# Side-chain swaps in a minibinder against a helix-turn-helix protein

The target is a helix-turn-helix domain-containing protein from Propionibacteriaceae.

Target sequence: MSTTTTTLRSLGADRDAHWVLATPFRAHLRHLSRSTGVPWRALALAAGVEPTLVRALLHGRGGRPLKRLHPEAARRLLELTPRSVEGLRHRRVVAGEVPRRLRELRSAGVGTEELAAWLQVPQPEVLALLEGPPGCCTELTALLAEALWSARGLEPVAA

Starting binder sequence: MKITPEKYDKVRKLAEKYFNSPEVFQFLDSLKSMGVSIDLESFENAIYDLLKAKGVEENVEKFFKELKELLQ

Structure prediction before any mutation:
């Protein structure tokens, strides 16, 4: 009977020492989302952590809870606080890609009422973003638009 | 209010007074190793979640009271 050799090393990867217990960071994200009303995908974008990793942290992977988390992701998540997340509702940024993303969502069948509910703003504000001149919006609006746009699979995949 | 990295050794000693929980100690050790500050509200919610199934609510309240005094 021959033995199977398993290669555990990929190019550039290390067996890393200090991955951290995921449980308190899952609790942190649930607390942030509950206390601020900001959905987890927007929180992931705000922290600069991949939404797929945050989904795995919150909901598991293949029905199994995520047990460990890379320290850099953990650090980025801790930089969010309820106060800093609430501050996103007031911090203004250049709208940038927001109007294009909203138009793509409309073309994909997301109506203006649904957009307003997701962006947590009145419908007239959605229409102003869709139809008005380039301008500003809150940072939360930009993150929510990106979160929905990405969740609906509208990001281009370059070959 | 935040727990800063230079305080984690004191916070760990305080936690040892009230809990025998490897998860709490692992969390504190991770925070120290990462060298990060944590907002007090966020820390309290993480501790509460780590301990919620263990029936130690009175000890948690005492720990948080002393923690706030330590952070003054």
């Amino acid at each position: 009977m021959s033995t199977t050799t398993t290669t555990l090393r990929s190019l550039g990867a290390d067996r890393d020492a200090h991955w951290v217990l995921a449980t308190p960071f899952r609790a942190h994200l649930r607390h942030l989302s509950r206390s601020t009303g900001v959905p987890w995908r927007a929180l992931a974008l705000a922290a600069g952590v991949e939404p797929t990793l945050v989904r795995a942290l919150l909901h598991g992977r293949g029905g199994r809870p995520l047990k460990r988390l890379h320290p850099e992701a953990a650090r980025r998540l801790l930089e969010l606080t309820p106060r800093s997340v609430e501050g996103l509702r007031h911090r203004r940024v250049v709208a940038g890609e927001v109007p294009r993303r909203l138009r793509e969502l409309r073309s994909a069948g997301v109506g203006t009422e649904e957009l307003a509910a997701w962006l947590q703003v009145p419908q007239p504000e959605v229409l102003a973003l869709l139809e008005g001149p380039p301008g500003c919006c809150t940072e939360l609006t930009a993150l929510l638009a990106e979160a929905l746009w990405s969740a609906r699979g509208l990001e281009p995949v370059a070959a | 209010m935040k727990i800063t990295p230079e305080k984690y050794d004191k916070v760990r000693k305080l936690a040892e007074k009230y809990f025998n929980s490897p998860e709490v100690f692992q969390f504190l050790d991770s925070l120290k190793s990462m060298g990060v500050s944590i907002d007090l509200e966020s820390f309290e919610n993480a501790i509460y979640d780590l301990l919620k199934a263990k029936g130690v609510e009175e000890n948690v309240e005492k720990f948080f009271k002393e923690l706030k005094e330590l952070l003054q």

Every structure and binding outcome here comes from prediction, and nothing has been measured.

## Round 1: I38V

The binder takes the loop swap I38V, and computed binding goes down sharply. In the starting design, I38 rests against target L78, pairing two aliphatic side chains. With valine, the binder can no longer be placed reliably on the target.

Valine keeps isoleucine's branching but is one carbon smaller, so this particular sequence may depend on the extra reach toward L78. The starting design remains the parent sequence, the best design so far and the base for the next swap.

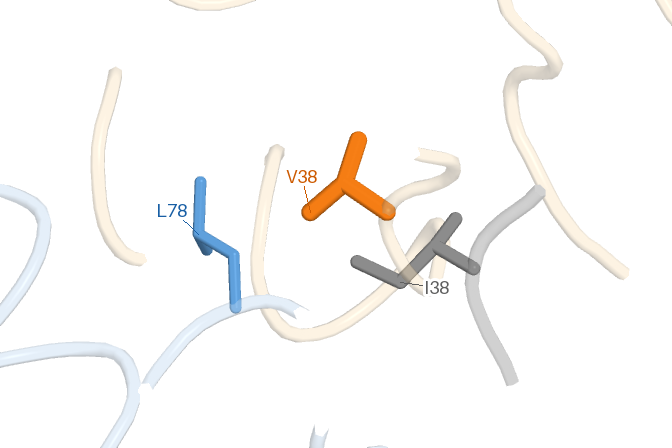
The binder swap I38V beside target L78, with the old side chain in gray, the new one in orange and the target in blue. Only one of the repeated predictions is pictured each time, with dashes for its possible hydrogen bonds; the description keeps to bonds found in a majority of the models.

## Round 2: E41M/A46W

Two swaps in binder helix 3, E41M/A46W, send computed binding far down. In the parent sequence, E41 hydrogen-bonds to target H31 and the small A46 sits against target P24. The variant has no dependable binding arrangement.

Methionine gives up the carboxylate that pairs with the histidine, while tryptophan puts a double ring where a methyl group fitted. Either could be responsible, and the pair is dropped.

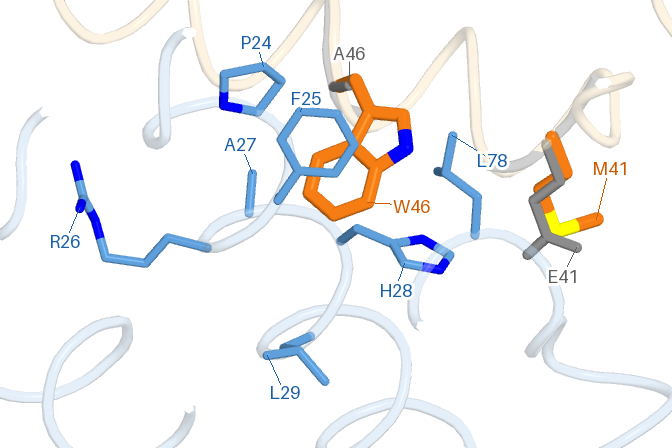
E41M/A46W, overlaid on the parent sequence's pose, with target residues P24 through L29 and L78.

## Round 3: L31Y/A46Q

With L31Y/A46Q, computed binding again falls steeply. L31, in binder helix 2, only grazes target L78 beforehand, and binder A46 contacts target P24. Afterward the complex is too uncertain for contacts to be read.

Both variants that enlarge position 46 fare badly, which suggests limited room beside the proline. Each carries a second swap, however, so the blame cannot be assigned to that position alone. The parent sequence stands.

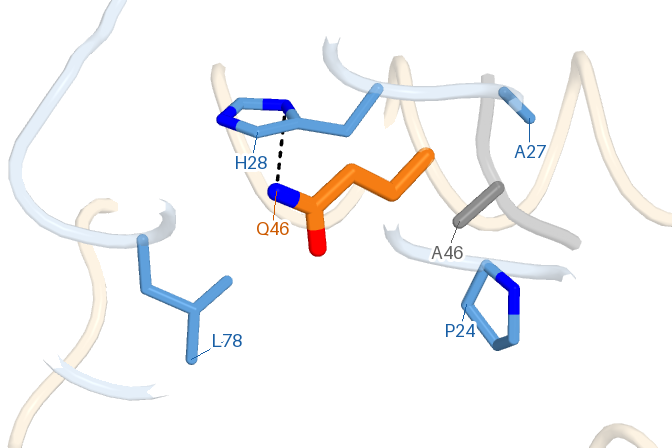
A46Q with target P24, A27, H28 and L78.

## Round 4: F27Y

Computed binding goes up with F27Y, in binder helix 2. Phenylalanine lies against target P24 and F25, and tyrosine keeps both contacts. Aromatic rings generally suit such a patch, since they pack well against proline and against one another. Elsewhere, binder I38 loosens its contact with target L78.

The added hydroxyl has no identified hydrogen-bond partner on the target, so the contacts do not explain the gain. F27Y enters the parent sequence.

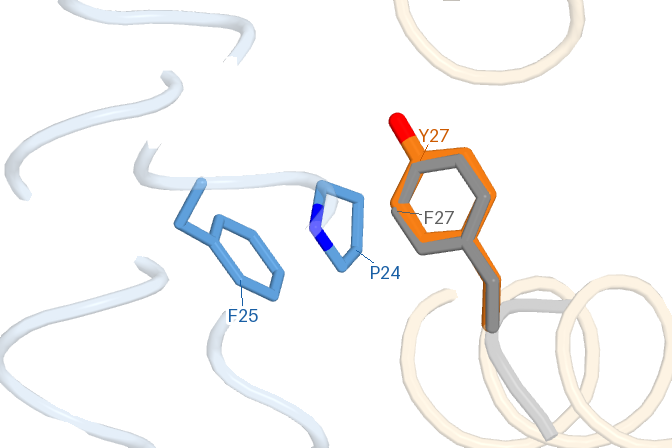
F27Y with target P24 and F25.

## Round 5: Q26L

Next door in binder helix 2, Q26L brings a large drop in computed binding. The glutamine makes only glancing contact with target L21, and the leucine variant settles into no trustworthy pose.

Placing one leucine near another looks chemically reasonable, and losing so slight a contact does not account for the result. Q26 stays.

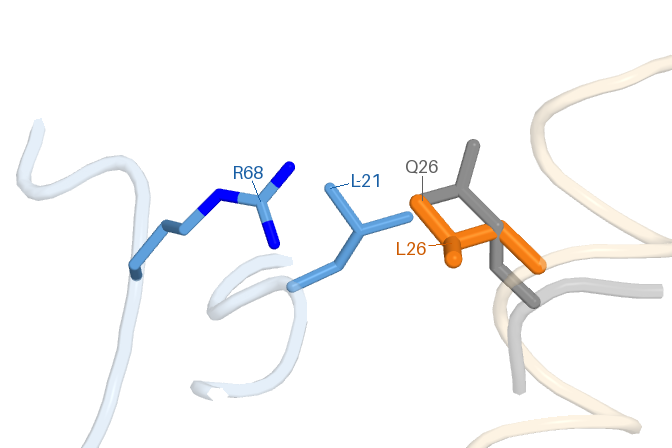
Q26L with target L21 and R68.

## Round 6: S30L/D49F

S30L/D49F alters binder helices 2 and 3, and computed binding goes a long way down. Binder S30 touches target V20, whereas L30 reaches both V20 and F25. Binder D49 lies against target A27, whereas F49 only skims T23 and A27.

Other contacts move too. Binder M34 leaves target P71 and A74 for L78, and binder V36 loses target R75. The added bulk may shift the binder away from that target helix, though neither swap is tested alone. Both are discarded.

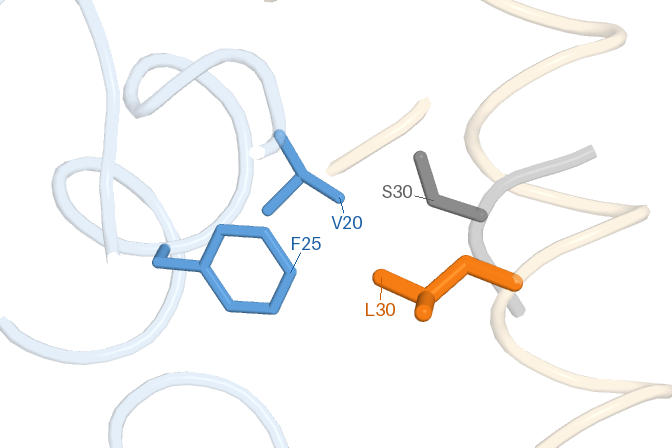
S30L with target V20 and F25.

## Round 7: L28I

L28I, in binder helix 2, lowers computed binding greatly. Neither side chain has a lasting contact with the target. Elsewhere, binder N45 gains a hydrogen bond to target H31, and binder L50 loses its contact with target P24.

Isoleucine branches closer to the backbone than leucine and is less favorable in a helix. It may therefore disturb the binder's own packing and affect the interface indirectly. The parent sequence keeps L28.

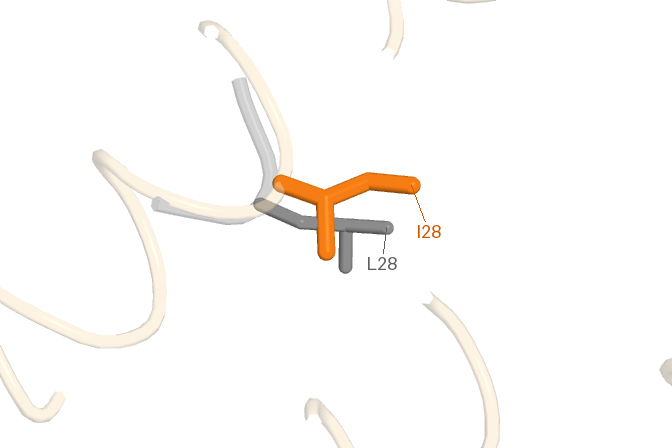
L28I, with no target residue near enough to be drawn.

## Round 8: I38V/D49T

The pair I38V/D49T raises computed binding. In the binder loop, position 38 only brushes target L78 with either side chain. In binder helix 3, T49 sits against target A27 just as D49 does. Threonine removes a charge and supplies a methyl group, which may better suit a nonpolar alanine.

I38V alone is very damaging in round 1, but there I38 has a firmer contact to lose. Valine may now be harmless, or T49 may compensate for it, and this round cannot separate the two. Both swaps are carried forward.

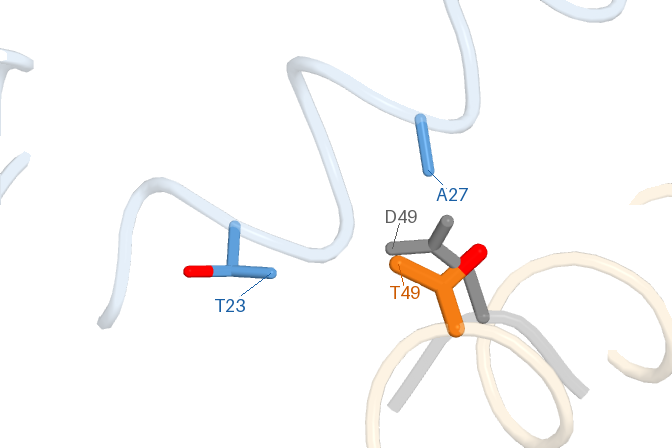
D49T with target T23 and A27.

## Round 9: S42T

After S42T, in binder helix 3, computed binding goes up. Serine hydrogen-bonds to target H28, while threonine packs against that residue instead. Binder M34 also loses a contact with target F25.

The extra methyl group plausibly improves the fit against the histidine ring. Giving up a hydrogen bond need not be costly, because water can often satisfy the same groups. S42T joins the parent sequence.

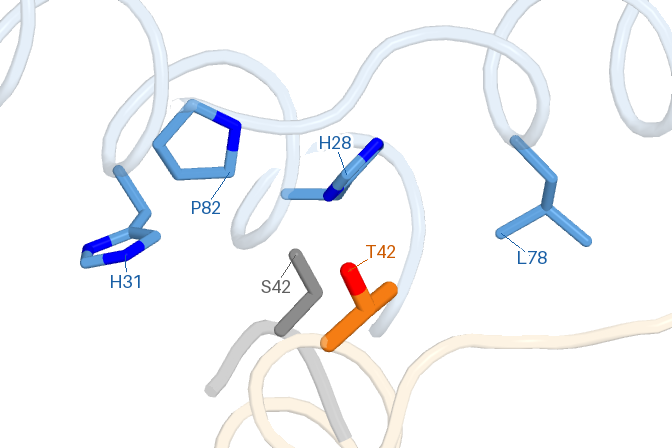
S42T with target H28, H31, L78 and P82.

## Round 10: Y27I

Y27I, in binder helix 2, drives computed binding sharply down. Tyrosine covers target P24 and F25, and with isoleucine the prediction finds no convincing placement for the binder.

Phenylalanine and tyrosine both hold this patch, so it seems to call for a broad, flat ring. Hydrophobicity alone appears insufficient. Y27 is retained.

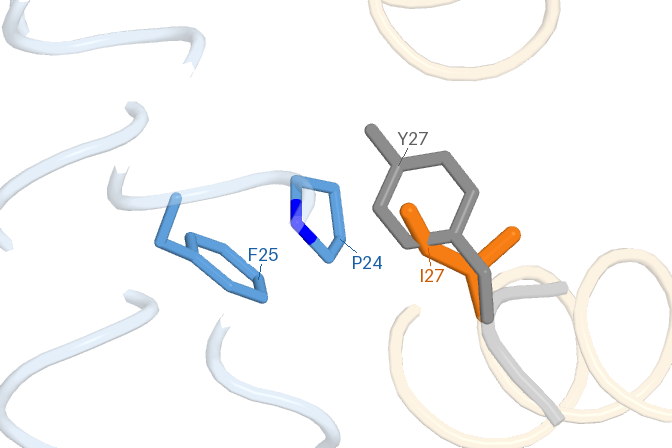
Y27I, overlaid on the parent sequence's pose, with target P24 and F25.

## Round 11: V36Q

Computed binding holds about level with V36Q, in the binder loop between helices 2 and 3. Valine contacts target R75, and the longer glutamine reaches both R75 and L78.

The position evidently tolerates a polar side chain, but the additional contact brings no clear benefit. The parent sequence keeps V36.

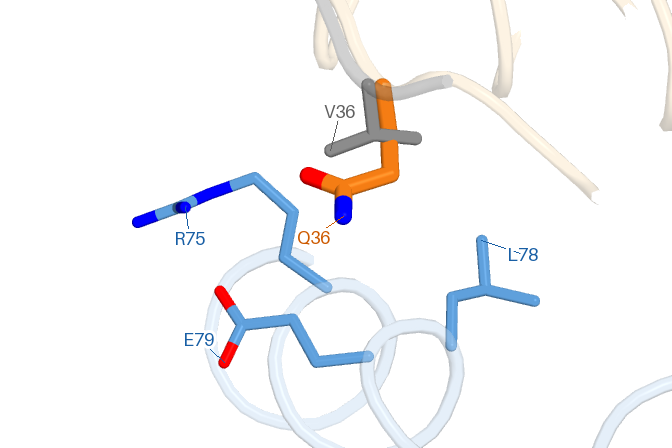
V36Q with target R75, L78 and E79.

## Round 12: L50V

L50V shortens a side chain in binder helix 3, and computed binding goes down. Leucine leans on target T23, whereas valine meets P24. Binder M34 and A46 pick up contacts with target F25 and P24 respectively, while binder Q26 loses target L21.

The binder seems to resettle around the smaller residue, and the new contacts apparently do not repay the lost ones. Valine's weaker preference for helices may contribute as well. L50 stays.

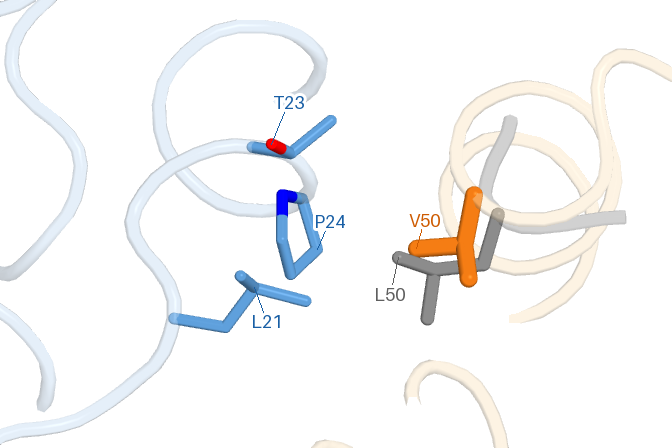
L50V with target L21, T23 and P24.

## Round 13: M1I

At the binder's N-terminus, M1I leaves computed binding essentially unchanged. Neither residue touches the target consistently, so exchanging one nonpolar side chain for another here probably matters little to the interface. The swap is not kept.

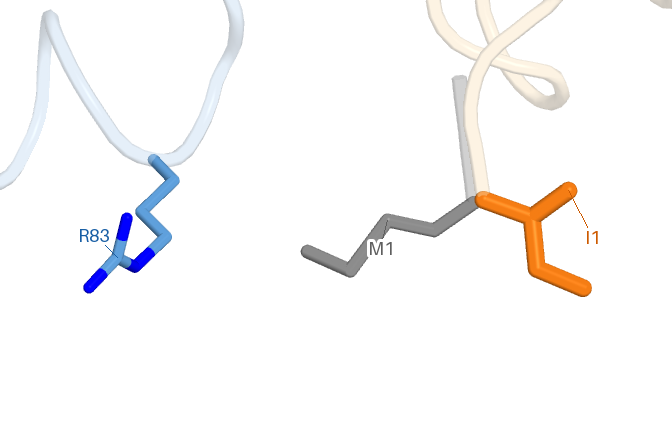
M1I with target R83.

## Round 14: D39S

The binder loop swap D39S makes little difference to computed binding. Aspartate rests against target T81, and the shorter serine has no persistent partner. Meanwhile, binder E41 gains a contact with target P82.

The gain may offset the loss, or the T81 contact may simply be worth little. D39 remains in the parent sequence.

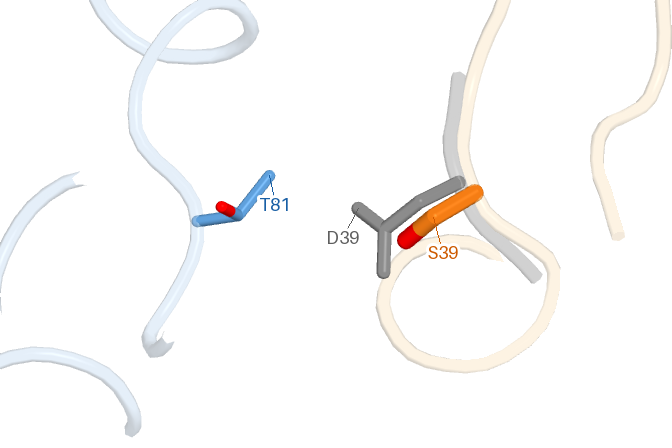
D39S with target T81.

## Round 15: E6S

With E6S, in binder helix 1, computed binding stays about where it is. Neither glutamate nor serine engages the target steadily, which suggests that this negative charge contributes little to recognition. The parent sequence is unchanged.

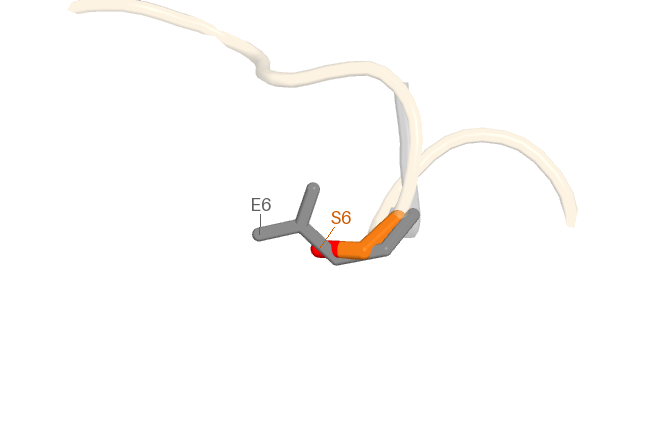
E6S, with no target residue within drawing range.

## Round 16: M34Y

Computed binding goes down steeply with M34Y, in binder helix 2. Methionine nestles against target P71, A74 and R75, while the tyrosine variant yields no well-defined complex.

A slender, flexible methionine can follow the contours of a helix surface. A rigid ring is probably too wide for the same space. M34 is kept.

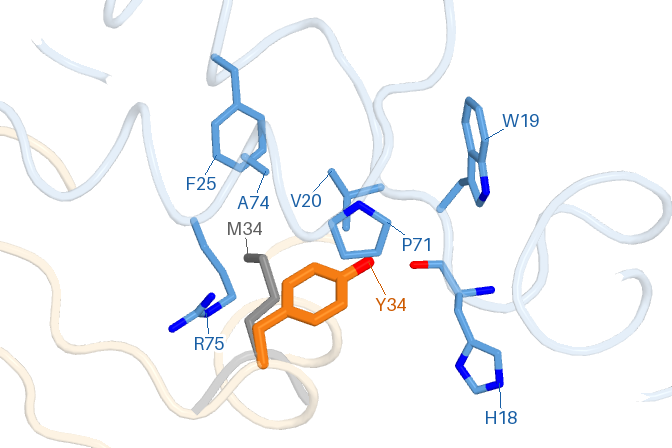
M34Y, overlaid on the parent sequence's pose, with target residues including V20, F25, P71, A74 and R75.

## Round 17: Q26L

Q26L returns on the current parent sequence, and computed binding is about the same. Binder Q26 now sits firmly against target L21, and leucine preserves that contact.

The same swap causes a large loss in round 5, before I38V, D49T and S42T are present. Those changes may have steadied the interface enough to tolerate it, so a swap's effect should be read against its background. Leucine offers no clear advantage and is not adopted.

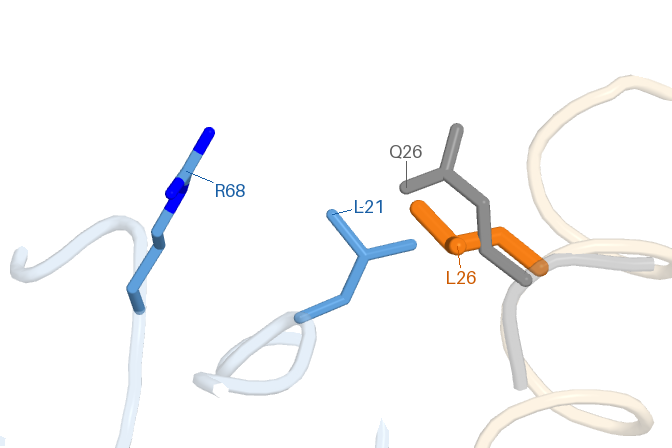
Q26L on the current parent sequence, with target L21 and R68.

## The final design

The best design is the parent sequence established in round 9, carrying F27Y/I38V/S42T/D49T. Its computed binding is far above that of the starting design, and its interface is predicted with confidence.

Final binder sequence: MKITPEKYDKVRKLAEKYFNSPEVFQYLDSLKSMGVSVDLETFENAIYTLLKAKGVEENVEKFFKELKELLQ

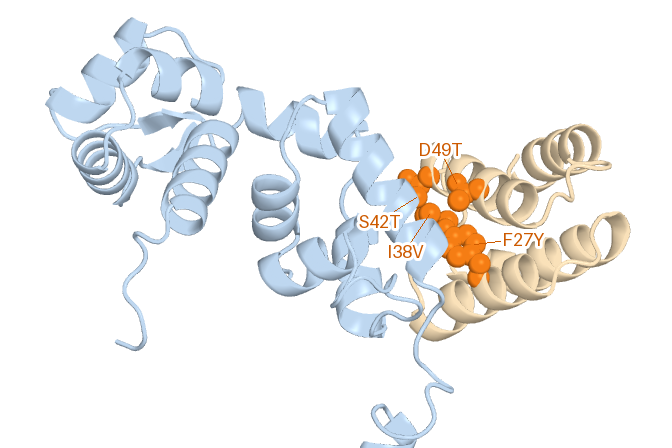
The whole final complex, with the target in pale blue, the binder in pale orange and the side chains changed by F27Y/I38V/S42T/D49T as orange spheres.

## What this target wants from a binder

The predictions favor an interface carried by binder helices 2 and 3 and the loop between them. On helix 2, they favor an aromatic ring at position 27 against target P24 and F25, with tyrosine the best of those tried, and a flexible methionine at 34 against target P71, A74 and R75. Binder E23 and Q26 cover target L21, and binder S30 meets target V20.

On helix 3, the favored residues are threonine at 42 against target H28 and leucine at 50 against target T23. Threonine at 49 fits against target A27, although its gain is seen only together with I38V. Hydrogen bonds run from binder E41 to target H31 and from binder N45 to the backbone of target A27. The binder loop is more permissive at 36 and 39, where glutamine and serine respectively are tolerated.

The predictions argue against isoleucine at binder positions 27 and 28, tyrosine at 34 and valine at 50. Added bulk at 30, 31, 46 and 49 and the loss of E41 are also suspect, but that evidence comes only from paired swaps. Overall, they favor small adjustments that preserve the existing fit, each checked in the sequence that will carry it.